# Nanobody swaps at the LolA interface

The target was the bacterial outer membrane lipoprotein carrier protein LolA.

Target sequence: MTYKLFAVFFAFFLASEPSLAKSSLTLERIQKTYRGMTQMEGEAEQIKTSPLLLRPLKSNVSLRFDKGLLTWQVEGQEAWQLRFDKNSKPKFINGEKTIKQIPADARDKLDRTISLVHNILTMDPKLDDDFSLSLDKNILTILPKAGKNTVFFQSIAIEFKSNIEIQSISFKTQDDETKLLFKRMKFKSS

Starting nanobody, numbered sequentially along the chain: DVQLQESGGGSVQAGGSLTLSCTASGLVFMILQMGWYRQAPGKERELIATISSGGEANYKDSVQGRFIITRDNTGDNTKSTVTLQMNRLKPEDTAVYYCNTLLPVLFERTWGQGTRVTVSS

Predicted structure:
């Protein structure tokens, strides 16, 4: 590569680490990277804290995104799975059983919440309609705009690694926090 | 989402017993834990007992050995009932008692109106 040979001549004193790549984490770079995402797999520890819990509740979770299909699977004795596609009805599976009778009021809130999670994972421009996004170092915070509180989350925070992979996601409500600490995360972009 | 209704409160003298009931309806198959909470006059709401879907119970020290939480597994999949048996009641147990549920991250929970318990000396 001719430009690499040129950089080698100057990089003899400038053969520093890719620290420039680490210092270049920006909201625009995050948005550009995730907007093109077609596939994601994540394995995480889910930690729920609440004044309603005597101690934090921990569980293993897998998150999968595949061409618009989101799968959220909780492992353990009380395993459940939520499948969501923007173009189809959400499907909840408890112990391999499909639940057919979800009240209409619960459906509307569920659909809005799942659409929000979808838009966050893909960094959809529609987020800016109802949410403020701000990046402080490696933590992206997503807050409802004033008068736009259409979901029950008060805030969502995403911590990124220097390689732009997700380290953690925190969902905060009025009283509770659910944090996903990723043990492993990988994704593909188009 | 889950709707909650508490019942069974009332007035009792110290040393007496009461049994509270909580019925959950709606998406009850999603409930991870159910719990009893209380709010004494001038105090914050506090968690006093929990029970998992598998029947594992946990208690705050102030009620351990006096209160028994149980969960009814015999209903259909549209309702779930939890009970709090309160024995050897003290005036300090005077409060409004609430039940609530722990749900997965994508599901909202709400408080009921509660049921009042008054323990006179």
């Amino acid at each position: 590569m001719t430009y690499k040979l040129f950089a080698v001549f100057f990089a003899f004193f400038l053969a520093s680490e890719p620290s420039l790549a680490k210092s270049s984490l920006t909201l625009e770079r995050i948005q550009k990277t995730y907007r093109g995402m077609t596939q994601m797999e994540g394995e995480a520890e889910q930690i729920k804290t609440s004044p309603l819990l005597l101690r934090p509740l921990k569980s293993n979770v897998s998150l999968r995104f595949d061409k618009g299909l989101l799968t959220w699977q909780v492992e353990g004795q009380e395993a459940w799975q939520l499948r969501f596609d923007k173009n189809s009805k959400p499907k909840f599976i408890n112990g391999e059983k499909t639940i057919k009778q979800i009240p209409a009021d619960a459906r509307d809130k569920l659909d809005r919440t799942i659409s929000l999670v979808h838009n966050i994972l893909t960094m959809d421009p529609k987020l800016d309609d109802d949410f403020s996004l701000s990046l402080d170092k490696n933590i992206l915070t997503i807050l409802p705009k004033a008068g736009k509180n259409t979901v029950f989350f008060q805030s969502i925070a995403i911590e990124f690694k220097s390689n732009i992979e997700i380290q953690s996601i925190s969902f905060k409500t009025q009283d509770d926090e659910t944090k996903l600490l990723f043990k492993r995360m990988k994704f593909k972009s188009s | 989402d889950v709707q909650l209704q508490e019942s069974g409160g009332g007035s009792v003298q110290a040393g007496g017993s009461l049994t509270l009931s909580c019925t959950a309806s709606g998406l009850v198959f999603m409930i991870l834990q159910m719990g009893w909470y209380r709010q004494a006059p001038g105090k914050e709401r506090e968690l006093i007992a929990t029970i998992s879907s598998g029947g594992e119970a946990n208690y705050k020290d102030s009620v351990q050995g006096r209160f028994i939480i149980t969960r009814d597994n015999t209903g259909d999949n549209t309702k779930s009932t939890v009970t709090l048996q309160m024995n050897r009641l003290k005036p300090e147990d005077t409060a409004v008692y609430y039940c609530n549920t722990l749900l997965p991250v994508l599901f909202e929970r709400t408080w009921g109106q509660g049921t009042r318990v008054t323990v006179s000396s």

Every structure here, and every gain or loss in binding, was a computational estimate rather than a measurement.

## CDR1 and its partner swaps

The first mutant had leucine in place of both Phe29 and Gly54. Phe29 had rested on the target's Phe92 and Ile99, with a backbone hydrogen bond to Asn94; Gly54 had no stable contact. Under these swaps, predicted affinity fell sharply. No reliable pose emerged. Branched leucine may have fitted poorly at 29, though either swap could have been responsible.

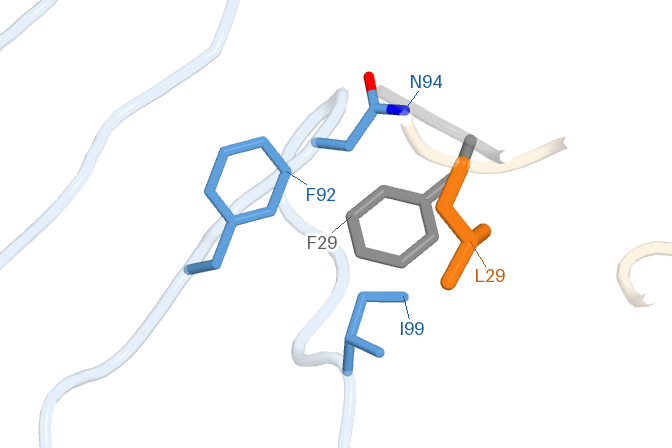
Leucine in place of Phe29, overlaid on the earlier pose near target Phe92, Asn94 and Ile99 (old side chain gray, new orange, target blue). Dashes in these pictures mark polar contacts in a single prediction; some don't hold up in repeat predictions, and the text doesn't count them.

Next came isoleucine in place of Leu27, proline in place of Ile31, tryptophan in place of Phe107 and aspartate in place of Arg109. On the target, Leu27 had touched Ile102, Phe107 had touched Phe92 and Leu110, and Arg109 had met Leu52 and salt-bridged Asp176; Ile31 had no steady partner. These swaps seemed to leave modelled affinity far lower. The pose was uncertain, and repulsion between Asp109 and the target's Asp176 was one possible cause.

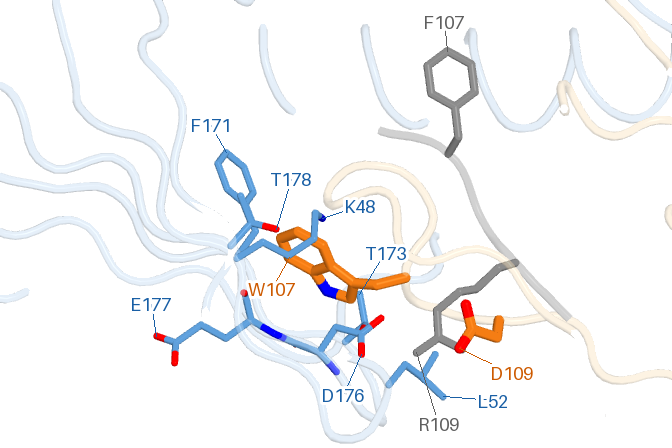
Trp107 and Asp109, overlaid on the earlier pose near target Leu52, Phe171 and Asp176.

Another mutant carried histidine in place of Ile31 and serine in place of Leu106, which had packed against the target's Trp72, Leu82 and Thr113. With these built in, the nanobody was predicted to be a much looser partner. It found no dependable pose, perhaps because small, polar serine left a hydrophobic patch unfilled.

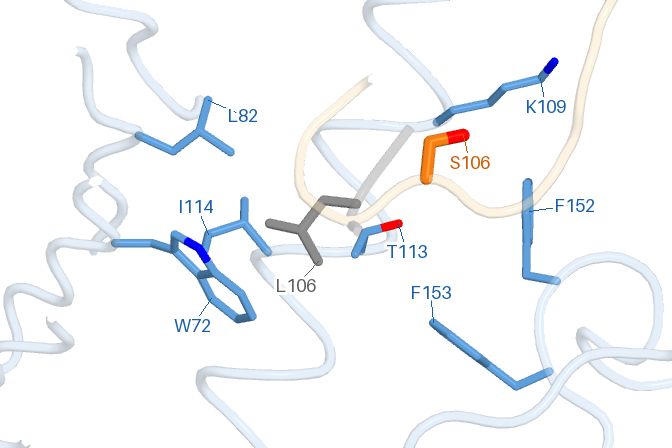
Serine in place of Leu106, near target Trp72, Leu82 and Thr113.

Isoleucine in place of Leu27 was then combined with leucine in place of Phe29, altering the contacts with the target's Ile102, Phe92 and Ile99. This mutant's computed binding was greatly diminished, and its pose was unresolved. Both positions stayed hydrophobic, which suggested that shape mattered too.

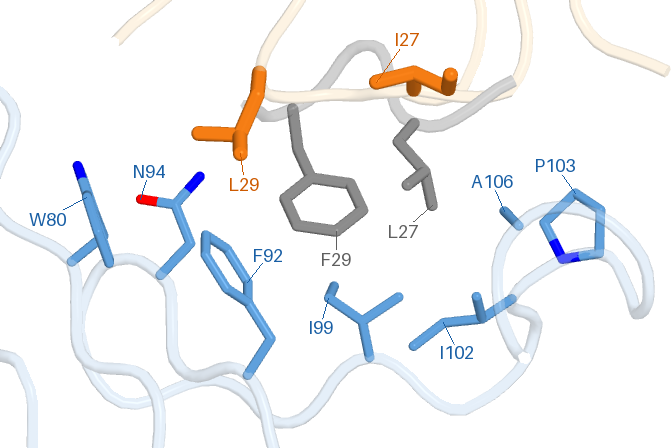
Ile27 and Leu29, overlaid on the earlier pose near target Phe92, Ile99 and Ile102.

The next mutant had proline in place of Leu32, which had grazed the target's Leu57, Glu78 and Trp80, and histidine in place of Arg109, the partner of target Asp176. Under this pair, predicted affinity moved downward. No trustworthy pose appeared; proline may have distorted CDR1, and histidine would have paired weakly with an acid.

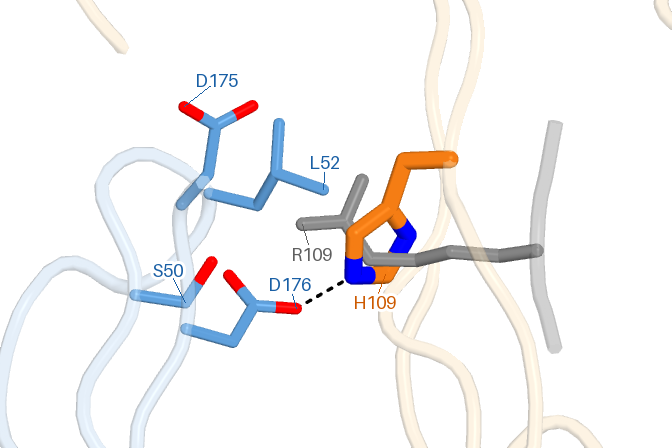
Histidine in place of Arg109, near target Leu52 and Asp176.

## CDR3 and the strands around Trp72 and Trp80

Phenylalanine in place of the lightly engaged Leu32 came with serine in place of Phe107, which had lain against the target's Phe92 and Leu110. The pair appeared to leave computed affinity much lower. Without a credible pose, crowding at 32 and lost packing at 107 both remained possible.

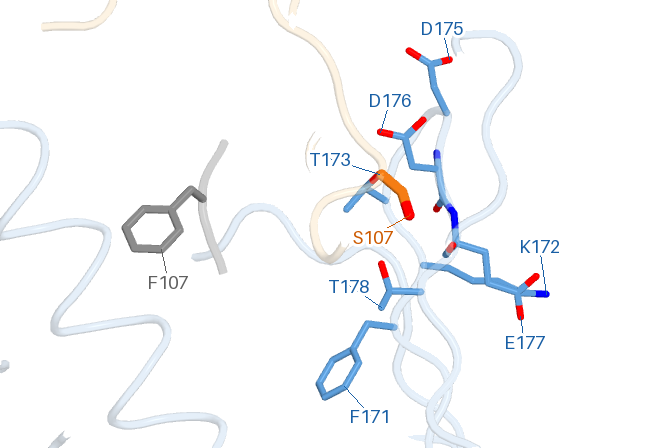
Ser107, overlaid on the earlier pose near target Phe171, Thr173 and Thr178.

One mutant combined aspartate in place of Pro104, leucine in place of Val105, glycine in place of Phe107 and lysine in place of Arg109. Besides the contacts at 107 and 109, this affected Pro104's packing on target Trp80 and Val105's on Trp72, Phe171 and Thr178. So engineered, the nanobody was expected to be a far looser partner. Its placement was uncertain; losing a proline while gaining a glycine may have made CDR3 too flexible.

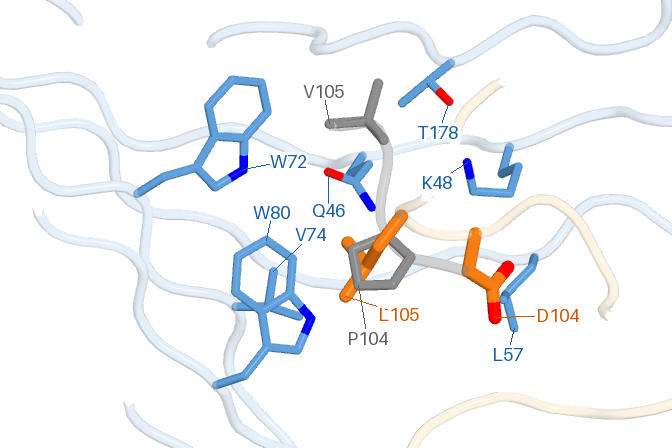
Asp104 and Leu105, overlaid on the earlier pose near target Gln46, Trp72 and Trp80.

Tyrosine in place of Ile31 accompanied aspartate in place of Glu108, which had salt-bridged the target's Lys109 and touched Phe152. The mutant's predicted binding was diminished. No firm pose resulted, though the shorter acid may have struggled to reach the lysine.

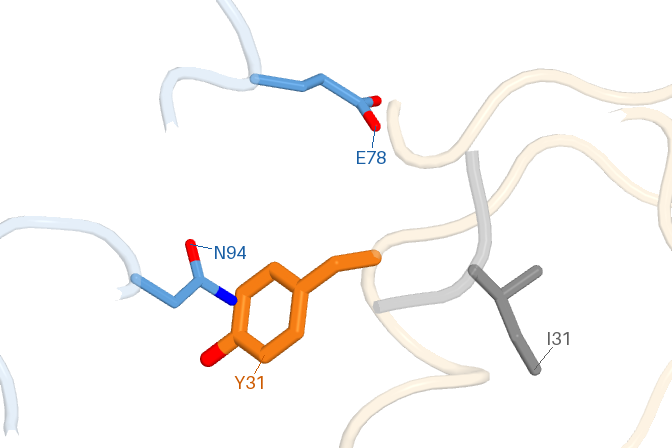
Tyr31, overlaid on the earlier pose near target Glu78 and Asn94.

Aspartate in place of Pro104 and leucine in place of Val105 were then tried by themselves, changing the residues that had met target Trp80 and Trp72. Under these two swaps, predicted affinity rose, and the mutant became the working design. In a shifted pose, Asp104 hydrogen-bonded to the target's Gln46 and Lys48 backbone while still touching Trp80. Leu105 reached target Trp72, Trp80, Phe92, Leu110 and Ile114, probably filling that hydrophobic region better than valine. The earlier four-swap loss therefore pointed to Gly107, Lys109 or both in the binder.

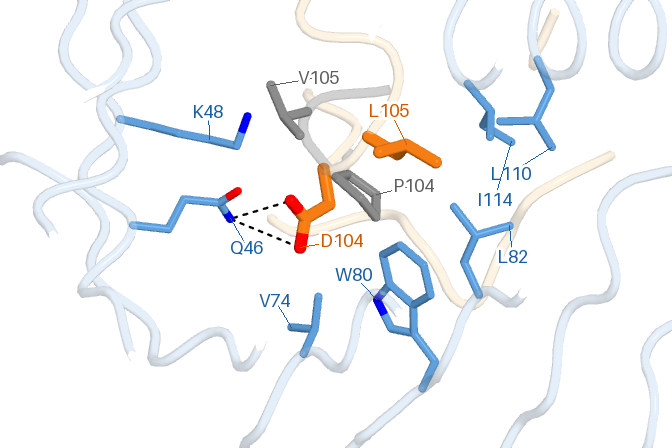
Asp104 and Leu105, near target Gln46, Lys48, Trp80 and Ile114.

The following mutant had leucine in place of Phe107, by now against the target's Thr113, Phe153, Phe171 and Thr178, and arginine in place of Glu108, still paired with target Lys109. These seemed to leave modelled affinity far lower. The pose could not be established, but arginine facing lysine plausibly turned attraction into repulsion.

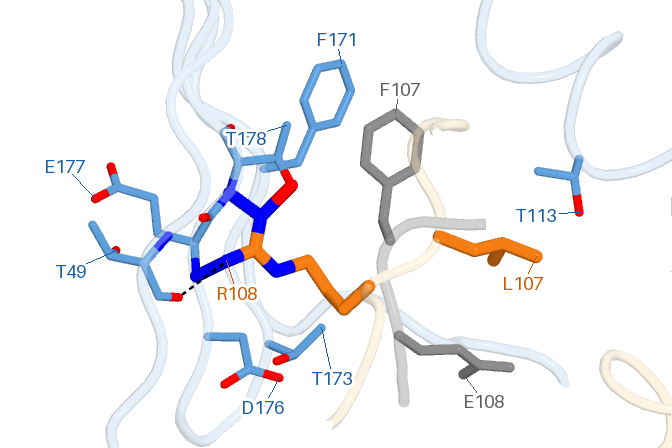
Leu107 and Arg108, with target Thr113, Phe171 and Thr178.

## The loops around Leu52, Glu78 and Asp176

Methionine in place of Gln33 was paired with lysine in place of Ser53. Gln33 had only brushed the target's Leu52, Leu53 and Leu57, and Ser53 its Glu78. With these introduced, the nanobody was predicted to be a tighter partner, and it became the working design. The pose moved: Met33 packed against target Leu52 and Leu53, and Lys53 salt-bridged Glu78. Either could have helped, since each matched the chemistry opposite it.

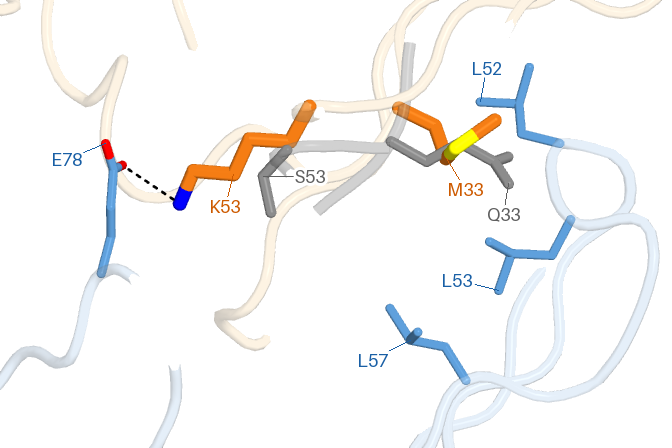
Met33 and Lys53, near target Leu52, Leu53 and Glu78.

Then came asparagine in place of Phe107 and tyrosine in place of Arg109. Phe107 had been touching the target's Lys109 and Leu110, while Arg109 lay on Leu52 and salt-bridged Asp175 and Asp176. The mutant's computed binding was enhanced, making it the working design. After another shift, Asn107 hydrogen-bonded to target Lys48 and Thr178, and Tyr109 bonded to Ser50 while covering Leu52. These bonds apparently helped offset the lost salt bridges and ring packing.

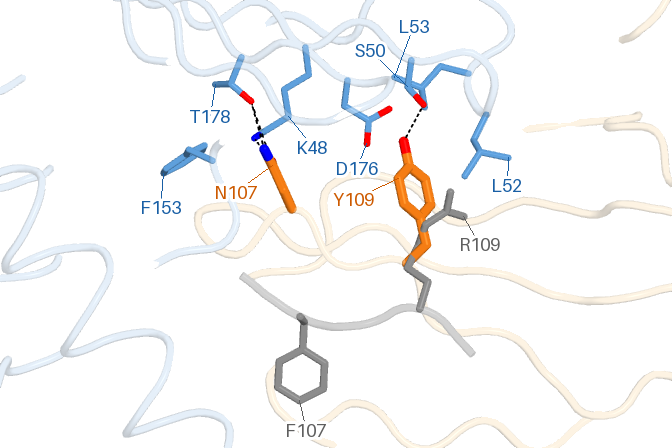
Asn107 and Tyr109 near target Lys48, Ser50 and Thr178, with the old binder overlaid on the new pose.

## Across the three CDRs

The next mutant had tryptophan in place of Phe29, arginine in place of Glu56, tyrosine in place of Asp104 and phenylalanine in place of Leu106. On the target, Phe29 had contacted Trp80, Phe92 and Ile99; Glu56 had paired with Arg55; Asp104 had bonded to Gln46 and Lys48; and Leu106 had touched Lys109 and Leu110. Under these swaps, predicted affinity dropped. In the altered pose, all three new rings found hydrophobic partners and Arg56 bonded to target Gln77. That probably failed to repay the salt bridges lost at 56 and 104.

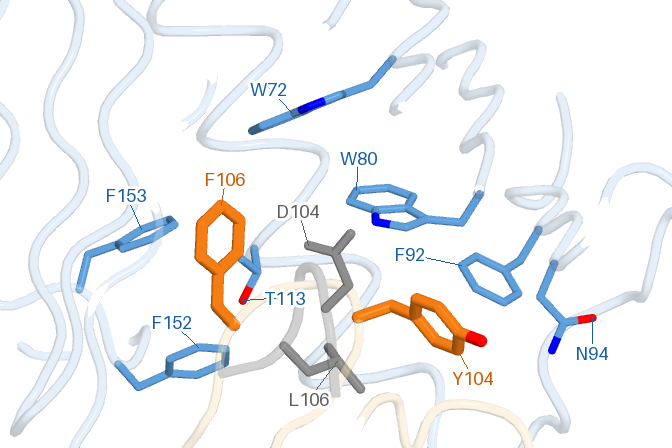
Tyr104 and Phe106, near target Trp72, Trp80 and Phe92.

Another combined methionine in place of Phe29, lysine in place of Ser52, phenylalanine in place of Leu102 and arginine in place of Tyr109. Phe29 had lain by the target's Trp80 and Phe92, Ser52 had skimmed Leu57, Leu102 had touched Leu53, and Tyr109 had met Ser50 and Leu52. The set appeared to leave modelled affinity higher and became the working design. Met29 kept a backbone bond to target Trp80 and packing on Phe92, while Lys52 leaned on Leu57. Phe102 spread over target Ser50, Leu52, Leu53 and Leu57, and Arg109 regained Asp176. Broader packing and the restored charge pair may both have contributed.

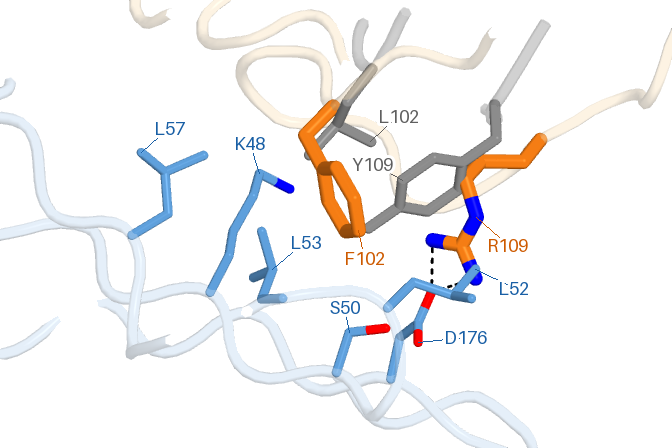
Phe102 and Arg109, near target Leu52, Leu53, Leu57 and Asp176.

Tryptophan in place of Leu103 came with phenylalanine in place of Glu108. Leu103's backbone had bonded to the target's Lys48, and Glu108 had engaged Lys109 and Phe152. With these installed, the nanobody was predicted to be a much looser partner. Trp103 hardly reached target Lys48, and Phe108 merely rested on Lys109, so the two lost polar links were the likely cause.

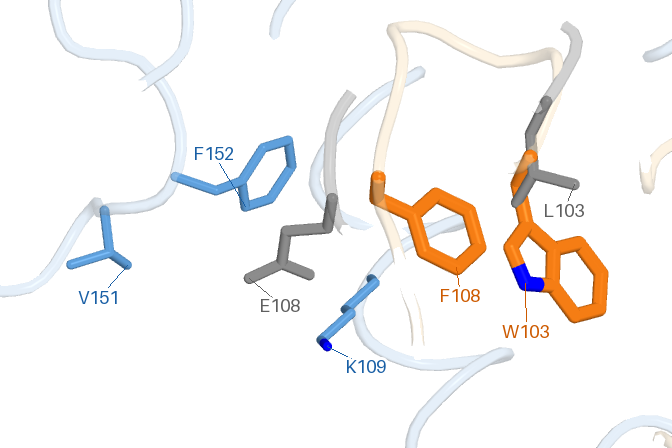
Trp103 and Phe108, with target Lys109 and Phe152.

## The whole interface

The best design was the last working design, with Met29, Met33, Lys52, Lys53, Phe102, Asp104, Leu105 and Asn107. It was predicted to bind far better than the start, with a confidently modelled interface.

Final sequence: DVQLQESGGGSVQAGGSLTLSCTASGLVMMILMMGWYRQAPGKERELIATIKKGGEANYKDSVQGRFIITRDNTGDNTKSTVTLQMNRLKPEDTAVYYCNTFLDLLNERTWGQGTRVTVSS

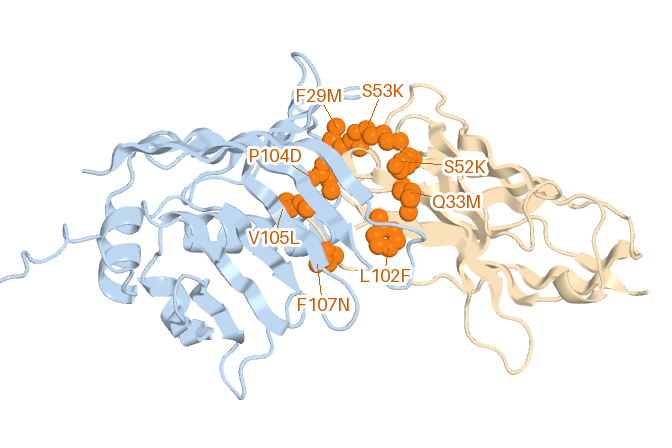
The final complex, with the target pale blue, the binder pale orange and the changed side chains as orange spheres.

The predictions favored an interface led by CDR3, although most swaps were only assessed in groups. Hydrophobic side chains suited three areas: binder Leu105 and Leu106 around target Trp72, Thr113 and Ile114; binder Phe102 and Met33 on the target's Leu52–Leu57 stretch; and binder Leu27, Met29 and Met30 around target Phe92 and Leu110.

The favored polar links joined binder Asp104 to target Gln46, the Leu103 backbone to Lys48, and Asn107 to Lys48 and Thr178. Binder Glu108 faced target Lys109, and Lys53 faced Glu78. At binder position 109, arginine reached target Asp176, though tyrosine was also accommodated.

The models argued against replacing Glu108, placing an acid opposite target Asp176, putting leucine at 29, serine at 106 or proline in CDR1, and trading polar links for aromatic bulk.